# Maturing a Nanobody Against the Lon N-Terminal Domain, One Side Chain at a Time

A phenylalanine sits in a loop of this target with a glutamate directly after it: a broad, oily aromatic ring beside a negative charge. A binder that settles here has to deal with both characters at once. Around that pair lie strands rich in proline and leucine, and loops carrying aspartate, asparagine, glutamine and tyrosine.

The target is the Lon N-terminal domain-containing protein from Saccharospirillum, and the binder is a nanobody. Residues are numbered sequentially along each chain.

Target sequence: MPESRVRADERCALFPLDALLLPDATLPLQIFEPRYLMMVSRCMREDDGFVVLLGEPEPGHKVIGCWGKIIDFGQLDNGLLGITVAGLCRVQVSDVDKDATGLWWGSVQPLEEIAADEHAVADWQQHYQPLLEALLDHPYLANQVGIDLQRPLSALHQLMGWLPLERRMKQRLLDENDLVERCVQLDRMLSDMAGVDV

Starting nanobody: QVQLVESGGGLVQAGASLRLSCAASGSFSFNGNQVVGWYRQAPGKQRELVAAIDSQAPGANYADSVKGRFTISRDRAKNMVYLQMNSLKPEDTAVYYCNFNVYGWGKDKNSWGQGTQVTVSS

Computed backbone of the complex, before any changes:
């Protein structure tokens, strides 16, 4: 079985993004900055991962991110490097600093997840079925959303990554260790957004 | 269909400024996994990246030859992308293209505009 967890106290490269990655979901990225091209090259050469963060870290503070590995790559028609990152483990990040290239690094502690109740997950997938179907039927995104309805936990985490949530909302979902509660929080967020009409 | 229309090109003297605009119609929201960029192609040369904004990453990236002189920006509400070009040089003479790219699962979907000519005379 391939190792899917980072070791406690390991130093990991950090990739600050405005994108949410959760375990069992994927994140397609286009890489063009030299520091991140070097990071990707190192990760592929060493069979290593990196942490996706929501925004830049602050020295002296701890933050939760998602550690992941590159599972696919290629040159895109626009000339940029495309990669697909698989989310493997939520991590707490501390002791952050920059190296000479401007790449952030931090010490990581893997976080535990509450085991998902299969019936509750299935119920939440049904609750979110209209959104899942809208993405799967999307005229431009359908083949790029990475949603597999046969894997309900992955599908729900993938949905959360595609929704246009504010960064603070994304961070609250990432901070939660319980998928069922994560679905409850998302439902509240979407209800609040619908209630803010002009 | 996503359609891109560039505007703002023209003939200017070295040292002048121009602002290019790219209007997207029928496009998706600029939230999510999308890259918008400006490319240029001079006669007899390959098309090269000038500047790009990733919807997921903070900041913008620039070719070394334009860093400090050009600024890419976006207006999400209007689905507009801009390229402010300052301190123009004859070497900046090219057709400038807007590109919109959505990537996933090893494939991308690209839209290219028709281009706008920028000519910088000495």
């Amino acid at each position: 079985m391939p190792e899917s967890r980072v070791r406690a106290d390991e130093r990991c490269a950090l990739f600050p993004l405005d994108a949410l990655l959760l375990p069992d979901a994927t994140l397609p990225l286009q890489i063009f900055e030299p520091r991140y091209l070097m990071m990707v090259s190192r990760c592929m050469r060493e069979d290593d991962g990196f942490v996706v963060l929501l925004g830049e870290p602050e020295p002296g503070h701890k933050v939760i991110g998602c550690w992941g590995k590159i599972i696919d790559f290629g040159q895109l028609d626009n000339g940029l490097l495309g990669i697909t990152v698989a989310g493997l483990c939520r991590v707490q990040v501390s002791d952050v600093d920059k190296d000479a290239t401007g790449l952030w690094w931090g010490s990581v502690q893997p976080l535990e997840e509450i085991a998902a109740d299969e019936h509750a997950v299935a119920d939440w997938q049904q609750h979110y079925q209209p959104l899942l179907e809208a993405l799967l039927d999307h005229p431009y995104l359908a083949n790029q959303v990475g949603i597999d309805l046969q894997r309900p936990l992955s599908a729900l985490h993938q949905l959360m990554g595609w929704l246009p949530l504010e960064r603070r909302m994304k961070q609250r979902l990432l901070d939660e260790n319980d998928l069922v509660e994560r679905c409850v929080q998302l439902d509240r967020m979407l209800s609040d957004m619908a209630g803010v009409d002009v | 269909q996503v359609q891109l229309v560039e505007s703002g090109g023209g003939l200017v003297q070295a040292g002048a400024s121009l602002r290019l605009s790219c209007a997207a119609s029928g496009s998706f929201s600029f939230n999510g996994n999308q890259v918008v960029g400006w490319y240029r192609q001079a006669p007899g040369k390959q098309r090269e990246l000038v500047a790009a904004i990733d919807s997921q990453a903070p900041g913008a990236n620039y070719a070394d030859s334009v860093k400090g002189r050009f600024t890419i920006s976006r207006d999400r509400a209007k689905n507009m992308v801009y390229l402010q070009m300052n301190s123009l040089k004859p070497e900046d003479t090219a057709v400038y293209y807007c590109n919109f790219n959505v990537y996933g699962w090893g494939k991308d979907k690209n839209s290219w505009g028709q281009g706008t000519q920028v000519t910088v005379s000495s």

The distinctive pair is target Phe32 and Glu33. Everything below is computed, not measured: the structures are predicted, and each effect comes from comparing how a structure prediction model scores the interface before and after a change. For the starting nanobody, the model does not settle on a trustworthy placement against the target.

## CDR1 and CDR3 at the center of the binder

The first variant changes valine 35 to leucine, in CDR1 of the nanobody. This substitution is disfavored by the calculation, and the starting design remains the running best. Both residues are oily, and leucine is slightly larger. Neither version is placed confidently on the target, so there are no dependable contacts from which to explain the result.

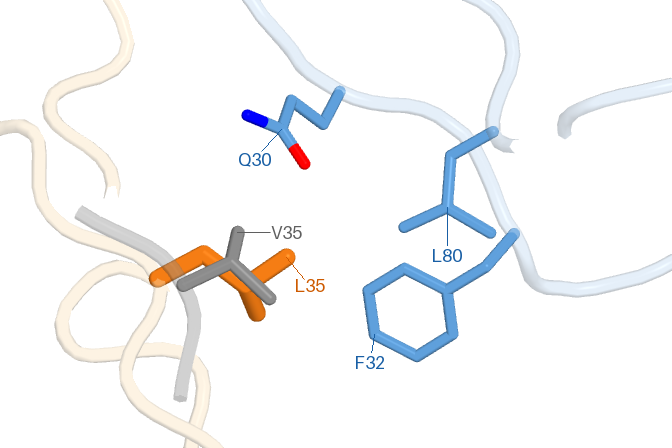
Valine 35 to leucine, with the old side chain in gray, the new one in orange, and target residues Gln30, Phe32 and Leu80 in blue. The close-ups each come from a single predicted structure, whose polar contacts are dashed; the discussion ignores those that don't recur across predictions.

The next variant takes tyrosine 103 to tryptophan, in CDR3. The calculation favors it, and Trp103 is carried forward. The model now places the binder with confidence. Trp103 lies against target Pro28, Leu29, Gln30, Phe73, Leu76, Gly82 and Ile83, and its side chain hydrogen-bonds to the backbone of Leu29 and Ile83. A likely reason is that tryptophan's large aromatic surface suits this mostly oily patch, although the tyrosine had no reliable placement to compare with.

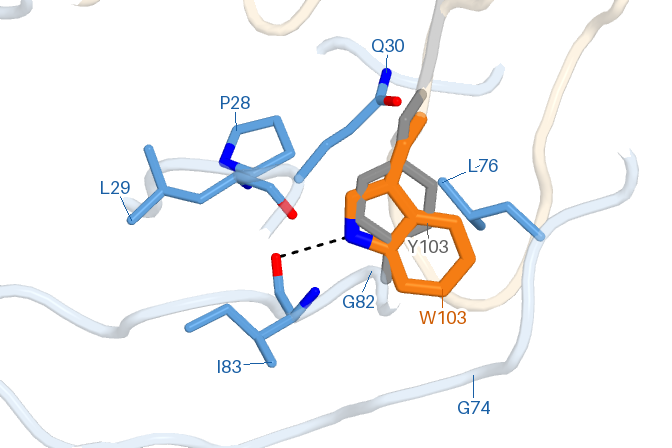
Tyrosine 103 to tryptophan, near target residues Pro28, Leu29, Leu76, Gly82 and Ile83.

## CDR2 and its neighbors around phenylalanine 32

Asparagine 61 to phenylalanine is a substitution at the far end of CDR2. It is favored by the calculation and joins the running best. Asn61 already touches target Phe32; Phe61 covers both Phe32 and Glu33. Elsewhere, binder Asn33 gains a side-chain hydrogen bond to the backbone of Pro28, while Tyr39 and Asn101 lose hydrogen bonds to Asn78 and Gln30. The gain plausibly reflects an aromatic ring meeting target Phe32 better than a small polar side chain does.

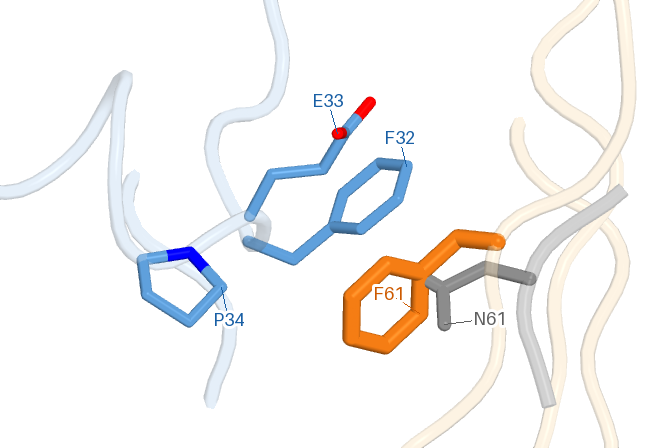
Asparagine 61 to phenylalanine, beside target residues Phe32, Glu33 and Pro34.

Two substitutions come together in the following variant: asparagine 33 to threonine in CDR1, and asparagine 110 to leucine in CDR3. The pair is strongly disfavored by the calculation, so both asparagines stay. In the running best, Asn33 rests on target Pro28, hydrogen-bonds to its backbone through the side chain, and reaches Gln144 through its own backbone. Thr33 instead touches Trp162. Asn110 sits against Asp77, but Leu110 finds no lasting partner. The whole binder shifts, with Leu49, Val35 and Ala52 all leaving Phe32. Losing the polar contacts of Asn33 may contribute, but the two changes cannot be separated.

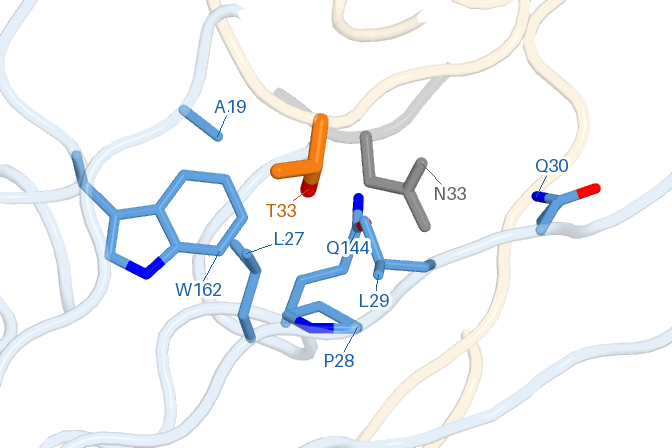
Asparagine 33 to threonine, with target residues Pro28, Gln144 and Trp162 among those nearby.

Alanine 57 to arginine, in CDR2, is the next substitution. The calculation favors this one, and Arg57 enters the running best. Ala57 makes only slight contact with target Leu17 and Asp18. Arg57 lies along Phe15, Leu17 and Phe32, hydrogen-bonds through its side chain to the backbone of Gln30, and forms a salt bridge with Glu33. A long, positively charged side chain can plausibly serve both the oily surface and the acid, though this comparison cannot say which contact matters.

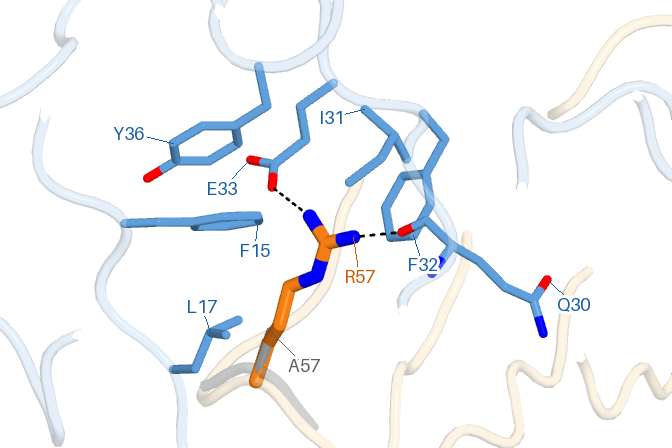
Alanine 57 to arginine, near target residues Phe15, Leu17, Gln30, Phe32 and Glu33.

## CDR3 across the aspartate 77 and glutamine 144 loops

This variant pairs valine 102 to tyrosine with aspartate 108 to glutamate, both in CDR3. Together they are favored by the calculation, and both are kept. Val102 and Tyr102 each rest on target Gln144, but tyrosine adds a side-chain hydrogen bond to that residue's backbone. Glu108 keeps the contact with Leu76 and the side-chain hydrogen bond to the backbone of Asp77, and now also packs against Asp77. Its negative charge still sits near the like charge of Asp77. Nearby, Trp105 moves from packing on Thr26 to hydrogen-bonding with it, and also meets Pro28. The extra reach of both new side chains may help; neither can be credited alone.

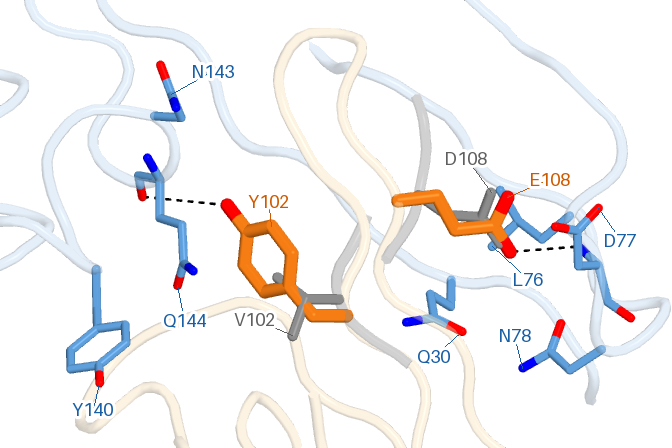
Valine 102 to tyrosine and aspartate 108 to glutamate, near target residues Leu76, Asp77 and Gln144.

## CDR2 between phenylalanine 32 and the first strand

Aspartate 54 to glycine is a substitution in CDR2. The calculation strongly disfavors it, and Asp54 stays. Asp54 rests against target Phe32 in the running best; with Gly54, the model no longer places the binder reliably. Glycine has no side chain to make that contact, which may be part of the reason. One modest contact does not by itself explain so large a drop.

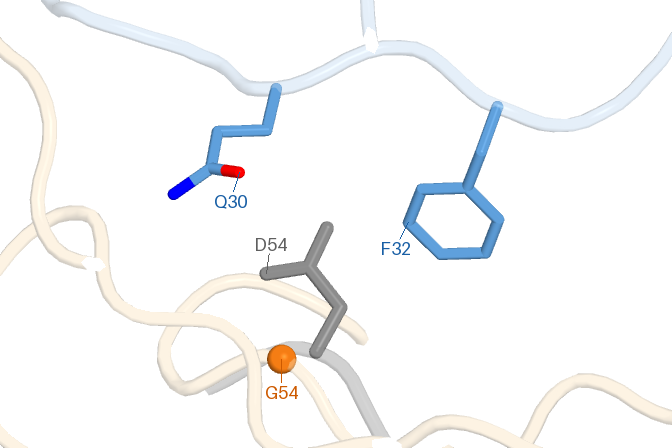
Aspartate 54 to glycine, near target residues Gln30 and Phe32.

At position 57, the next variant replaces arginine with valine. The calculation is indifferent, ranking the two about equally, so Arg57 is retained. Yet the contacts change a great deal. Val57 only grazes target Leu17 and Asp18, giving up the salt bridge with Glu33 and the hydrogen bond to the backbone of Gln30. Ser27 also loses its hydrogen bond to Tyr140, and Asp54 its contact with Phe32. The contacts do not explain why so little is lost, and they caution against assuming that the salt bridge is essential.

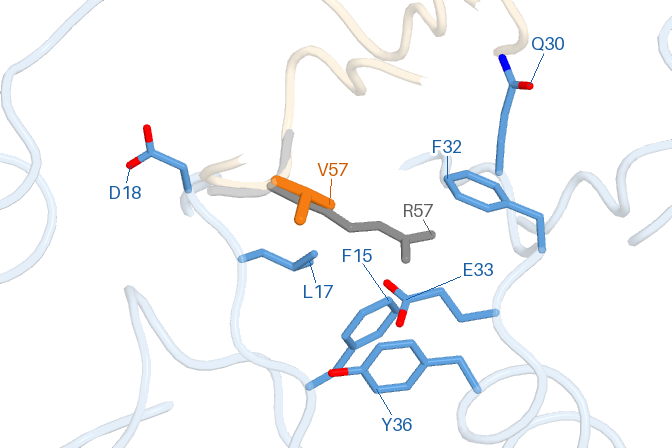
Arginine 57 to valine, near target residues Phe15, Leu17, Asp18, Phe32 and Glu33.

Serine 27 to aspartate, in CDR1, is now combined with proline 58 to leucine, in CDR2. The combination is favored by the calculation, and both substitutions join the running best. Asp27 keeps what Ser27 had: a hydrogen bond to target Tyr140 and packing against it. Pro58 touches only Asp18, whereas Leu58 spreads over Pro16, Leu17, Asp18 and Gly55. That added oily contact is a plausible source of the gain, but no variant isolates it from the change at 27.

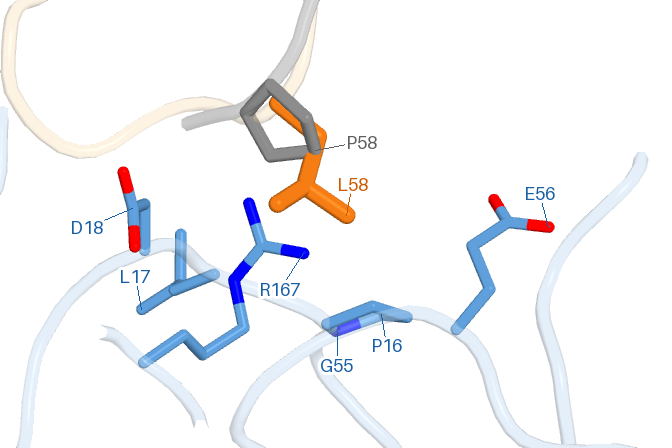
Proline 58 to leucine, near target residues Pro16, Leu17, Asp18 and Gly55.

## The tyrosine 140 edge and the CDR2 surface

Aspartate 27 to arginine and tyrosine 102 to glycine are made together. By the calculation, this variant is neither favored nor disfavored, and the running best is unchanged. Arg27 still packs on target Tyr140 but loses the hydrogen bond. Gly102 gives up Gln144 and barely meets Gln30. Phe30 picks up a contact with Gln144, while Lys107 drops Asn143. The new Phe30 contact may offset part of the loss; otherwise the contacts leave the even result unexplained.

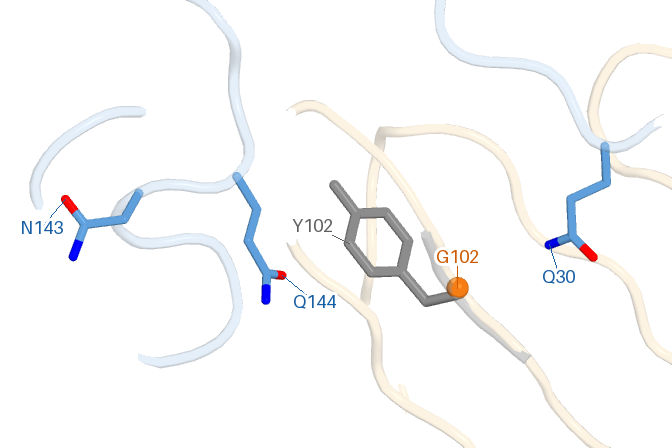
Tyrosine 102 to glycine, near target residues Gln30, Asn143 and Gln144.

The next pair is arginine 57 to glutamate and phenylalanine 61 to methionine, both in CDR2. It is disfavored by the calculation, so Arg57 and Phe61 remain. Glu57 keeps only faint contact with the target and loses both the salt bridge with Glu33 and the hydrogen bond to the backbone of Gln30. Met61 still packs on Phe32 but no longer on Glu33. Placing a negative charge near target Glu33 is a likely drawback, though the share due to methionine is unknown.

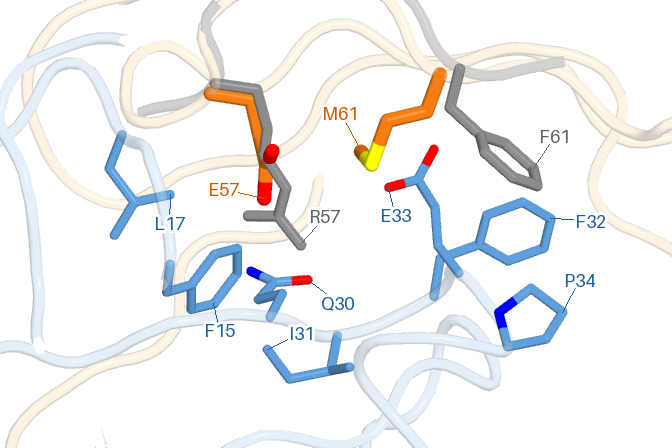
Arginine 57 to glutamate and phenylalanine 61 to methionine, near target residues Phe15, Gln30, Phe32 and Glu33.

Leucine 58 to isoleucine tests a close relative in CDR2. The calculation sees no real difference, and Leu58 is kept. Ile58 still covers target Pro16, Leu17 and Gly55, exchanging Asp18 for Arg167. Since the two side chains are equally oily and similar in size, an even result is unsurprising.

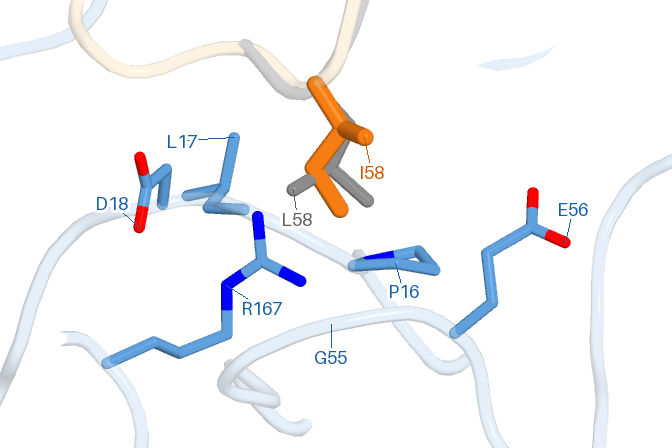
Leucine 58 to isoleucine, near target residues Pro16, Leu17, Asp18, Gly55 and Arg167.

Valine 35 to leucine returns, this time in the running best, where the binder has a confident placement. Here the substitution is neutral by the calculation, and Val35 stays. Val35 touches target Gln30; Leu35 also reaches Phe32 and Leu80. The larger oily side chain gains contacts without a predicted benefit, and the contacts do not show why.

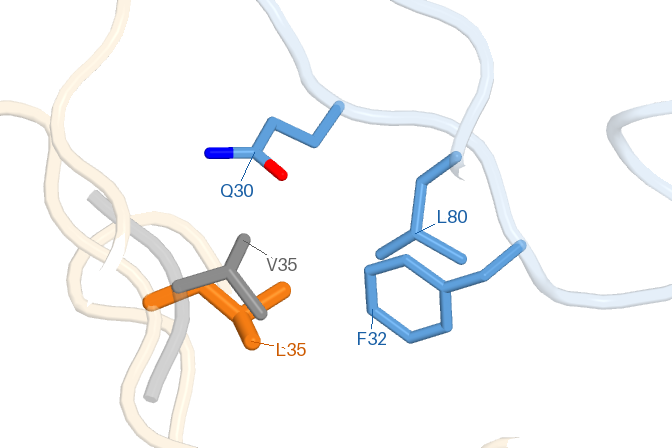
Valine 35 to leucine in the later design, near target residues Gln30, Phe32 and Leu80.

Aspartate 27 to glutamate keeps the negative charge in CDR1 and lengthens the side chain. It too comes out level in the calculation, leaving Asp27 in place. Asp27 hydrogen-bonds to target Tyr140 and packs on it, while Glu27 scarcely meets it. This suggests that the contact with Tyr140 contributes little to the ranking.

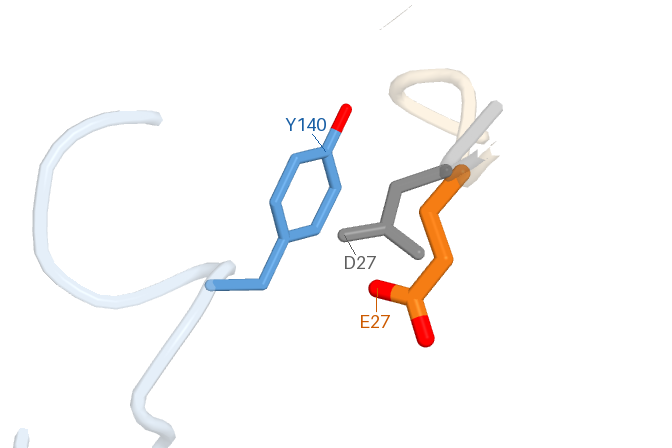
Aspartate 27 to glutamate, near target residue Tyr140.

Arginine 57 to histidine in CDR2 is paired with glutamate 108 to leucine in CDR3. This variant is strongly disfavored by the calculation, and neither substitution is adopted. His57 keeps the side-chain hydrogen bond to the backbone of Gln30 and packs on Phe15, Leu17 and Phe32, but lacks the salt bridge with Glu33. Leu108 still meets Leu76, yet loses Asp77 and the hydrogen bond to its backbone. Trp105 also lets go of Thr26 and Pro28. Leucine's inability to hydrogen-bond through its side chain may matter here, but the two changes are not separated.

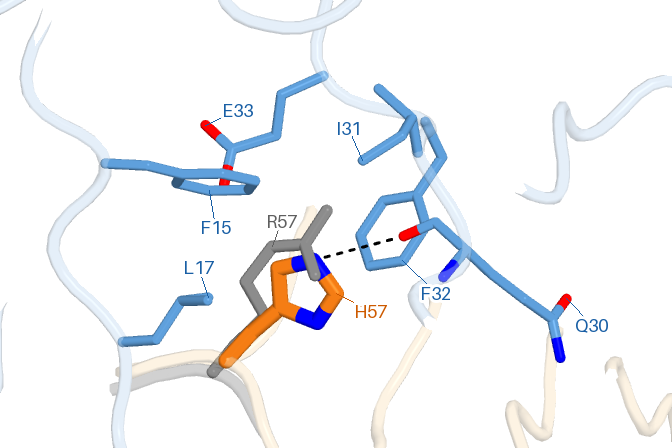
Arginine 57 to histidine, near target residues Phe15, Leu17, Gln30, Phe32 and Glu33.

The overall best design therefore carries Asp27, Arg57, Leu58, Phe61, Tyr102, Trp103 and Glu108. The calculation favors it strongly over the starting nanobody, with a confident predicted interface.

Final nanobody: QVQLVESGGGLVQAGASLRLSCAASGDFSFNGNQVVGWYRQAPGKQRELVAAIDSQRLGAFYADSVKGRFTISRDRAKNMVYLQMNSLKPEDTAVYYCNFNYWGWGKEKNSWGQGTQVTVSS

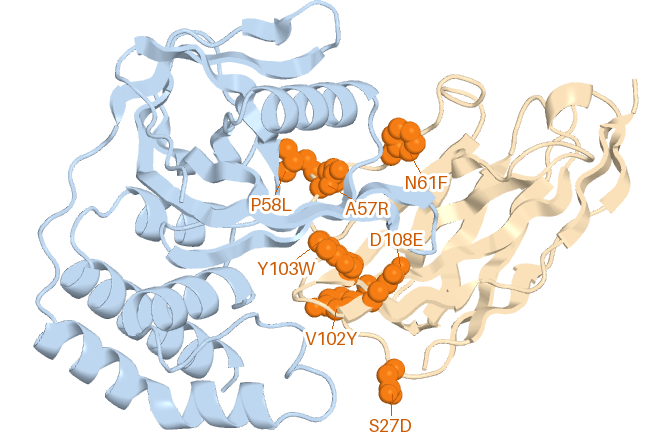
The whole predicted complex, with the target in pale blue, the nanobody in pale orange, and the side chains that differ from the start as orange spheres.

## What this target wants from a binder

The predictions favor a large aromatic side chain at binder position 103, where tryptophan covers Pro28, Leu76, Gly82 and Ile83. They also favor phenylalanine over asparagine at 61, against Phe32 and Glu33. At 58, leucine and isoleucine serve equally well over Pro16 and Leu17; leucine's advantage over proline was seen only alongside a change at 27.

At 57, arginine improves on alanine and can pair with Glu33, but valine ranks equally. Glutamate and histidine appeared only in disfavored pairs, so a negative charge beside Glu33 is best treated with caution. Aspartate 54 is worth keeping, since glycine there costs the confident placement.

For CDR3, glutamate at 108 can hydrogen-bond to the backbone of Asp77, and leucine there belonged to a strongly disfavored pair. Tyrosine at 102 arrived in a favored pair, yet glycine was tolerated alongside Arg27, so its value is uncertain. Asparagines 33 and 110 are prudent to retain together, as their joint replacement shifts the binder.

Positions 27 and 35 look more forgiving once the binder is well placed: glutamate at 27 and leucine at 35 bring no predicted gain or loss. Across the site, the predictions favor oily and aromatic cover over the strands and Phe32, with polar side chains kept where they reach the target's backbone. A longer list of contacts alone does not guarantee a better design.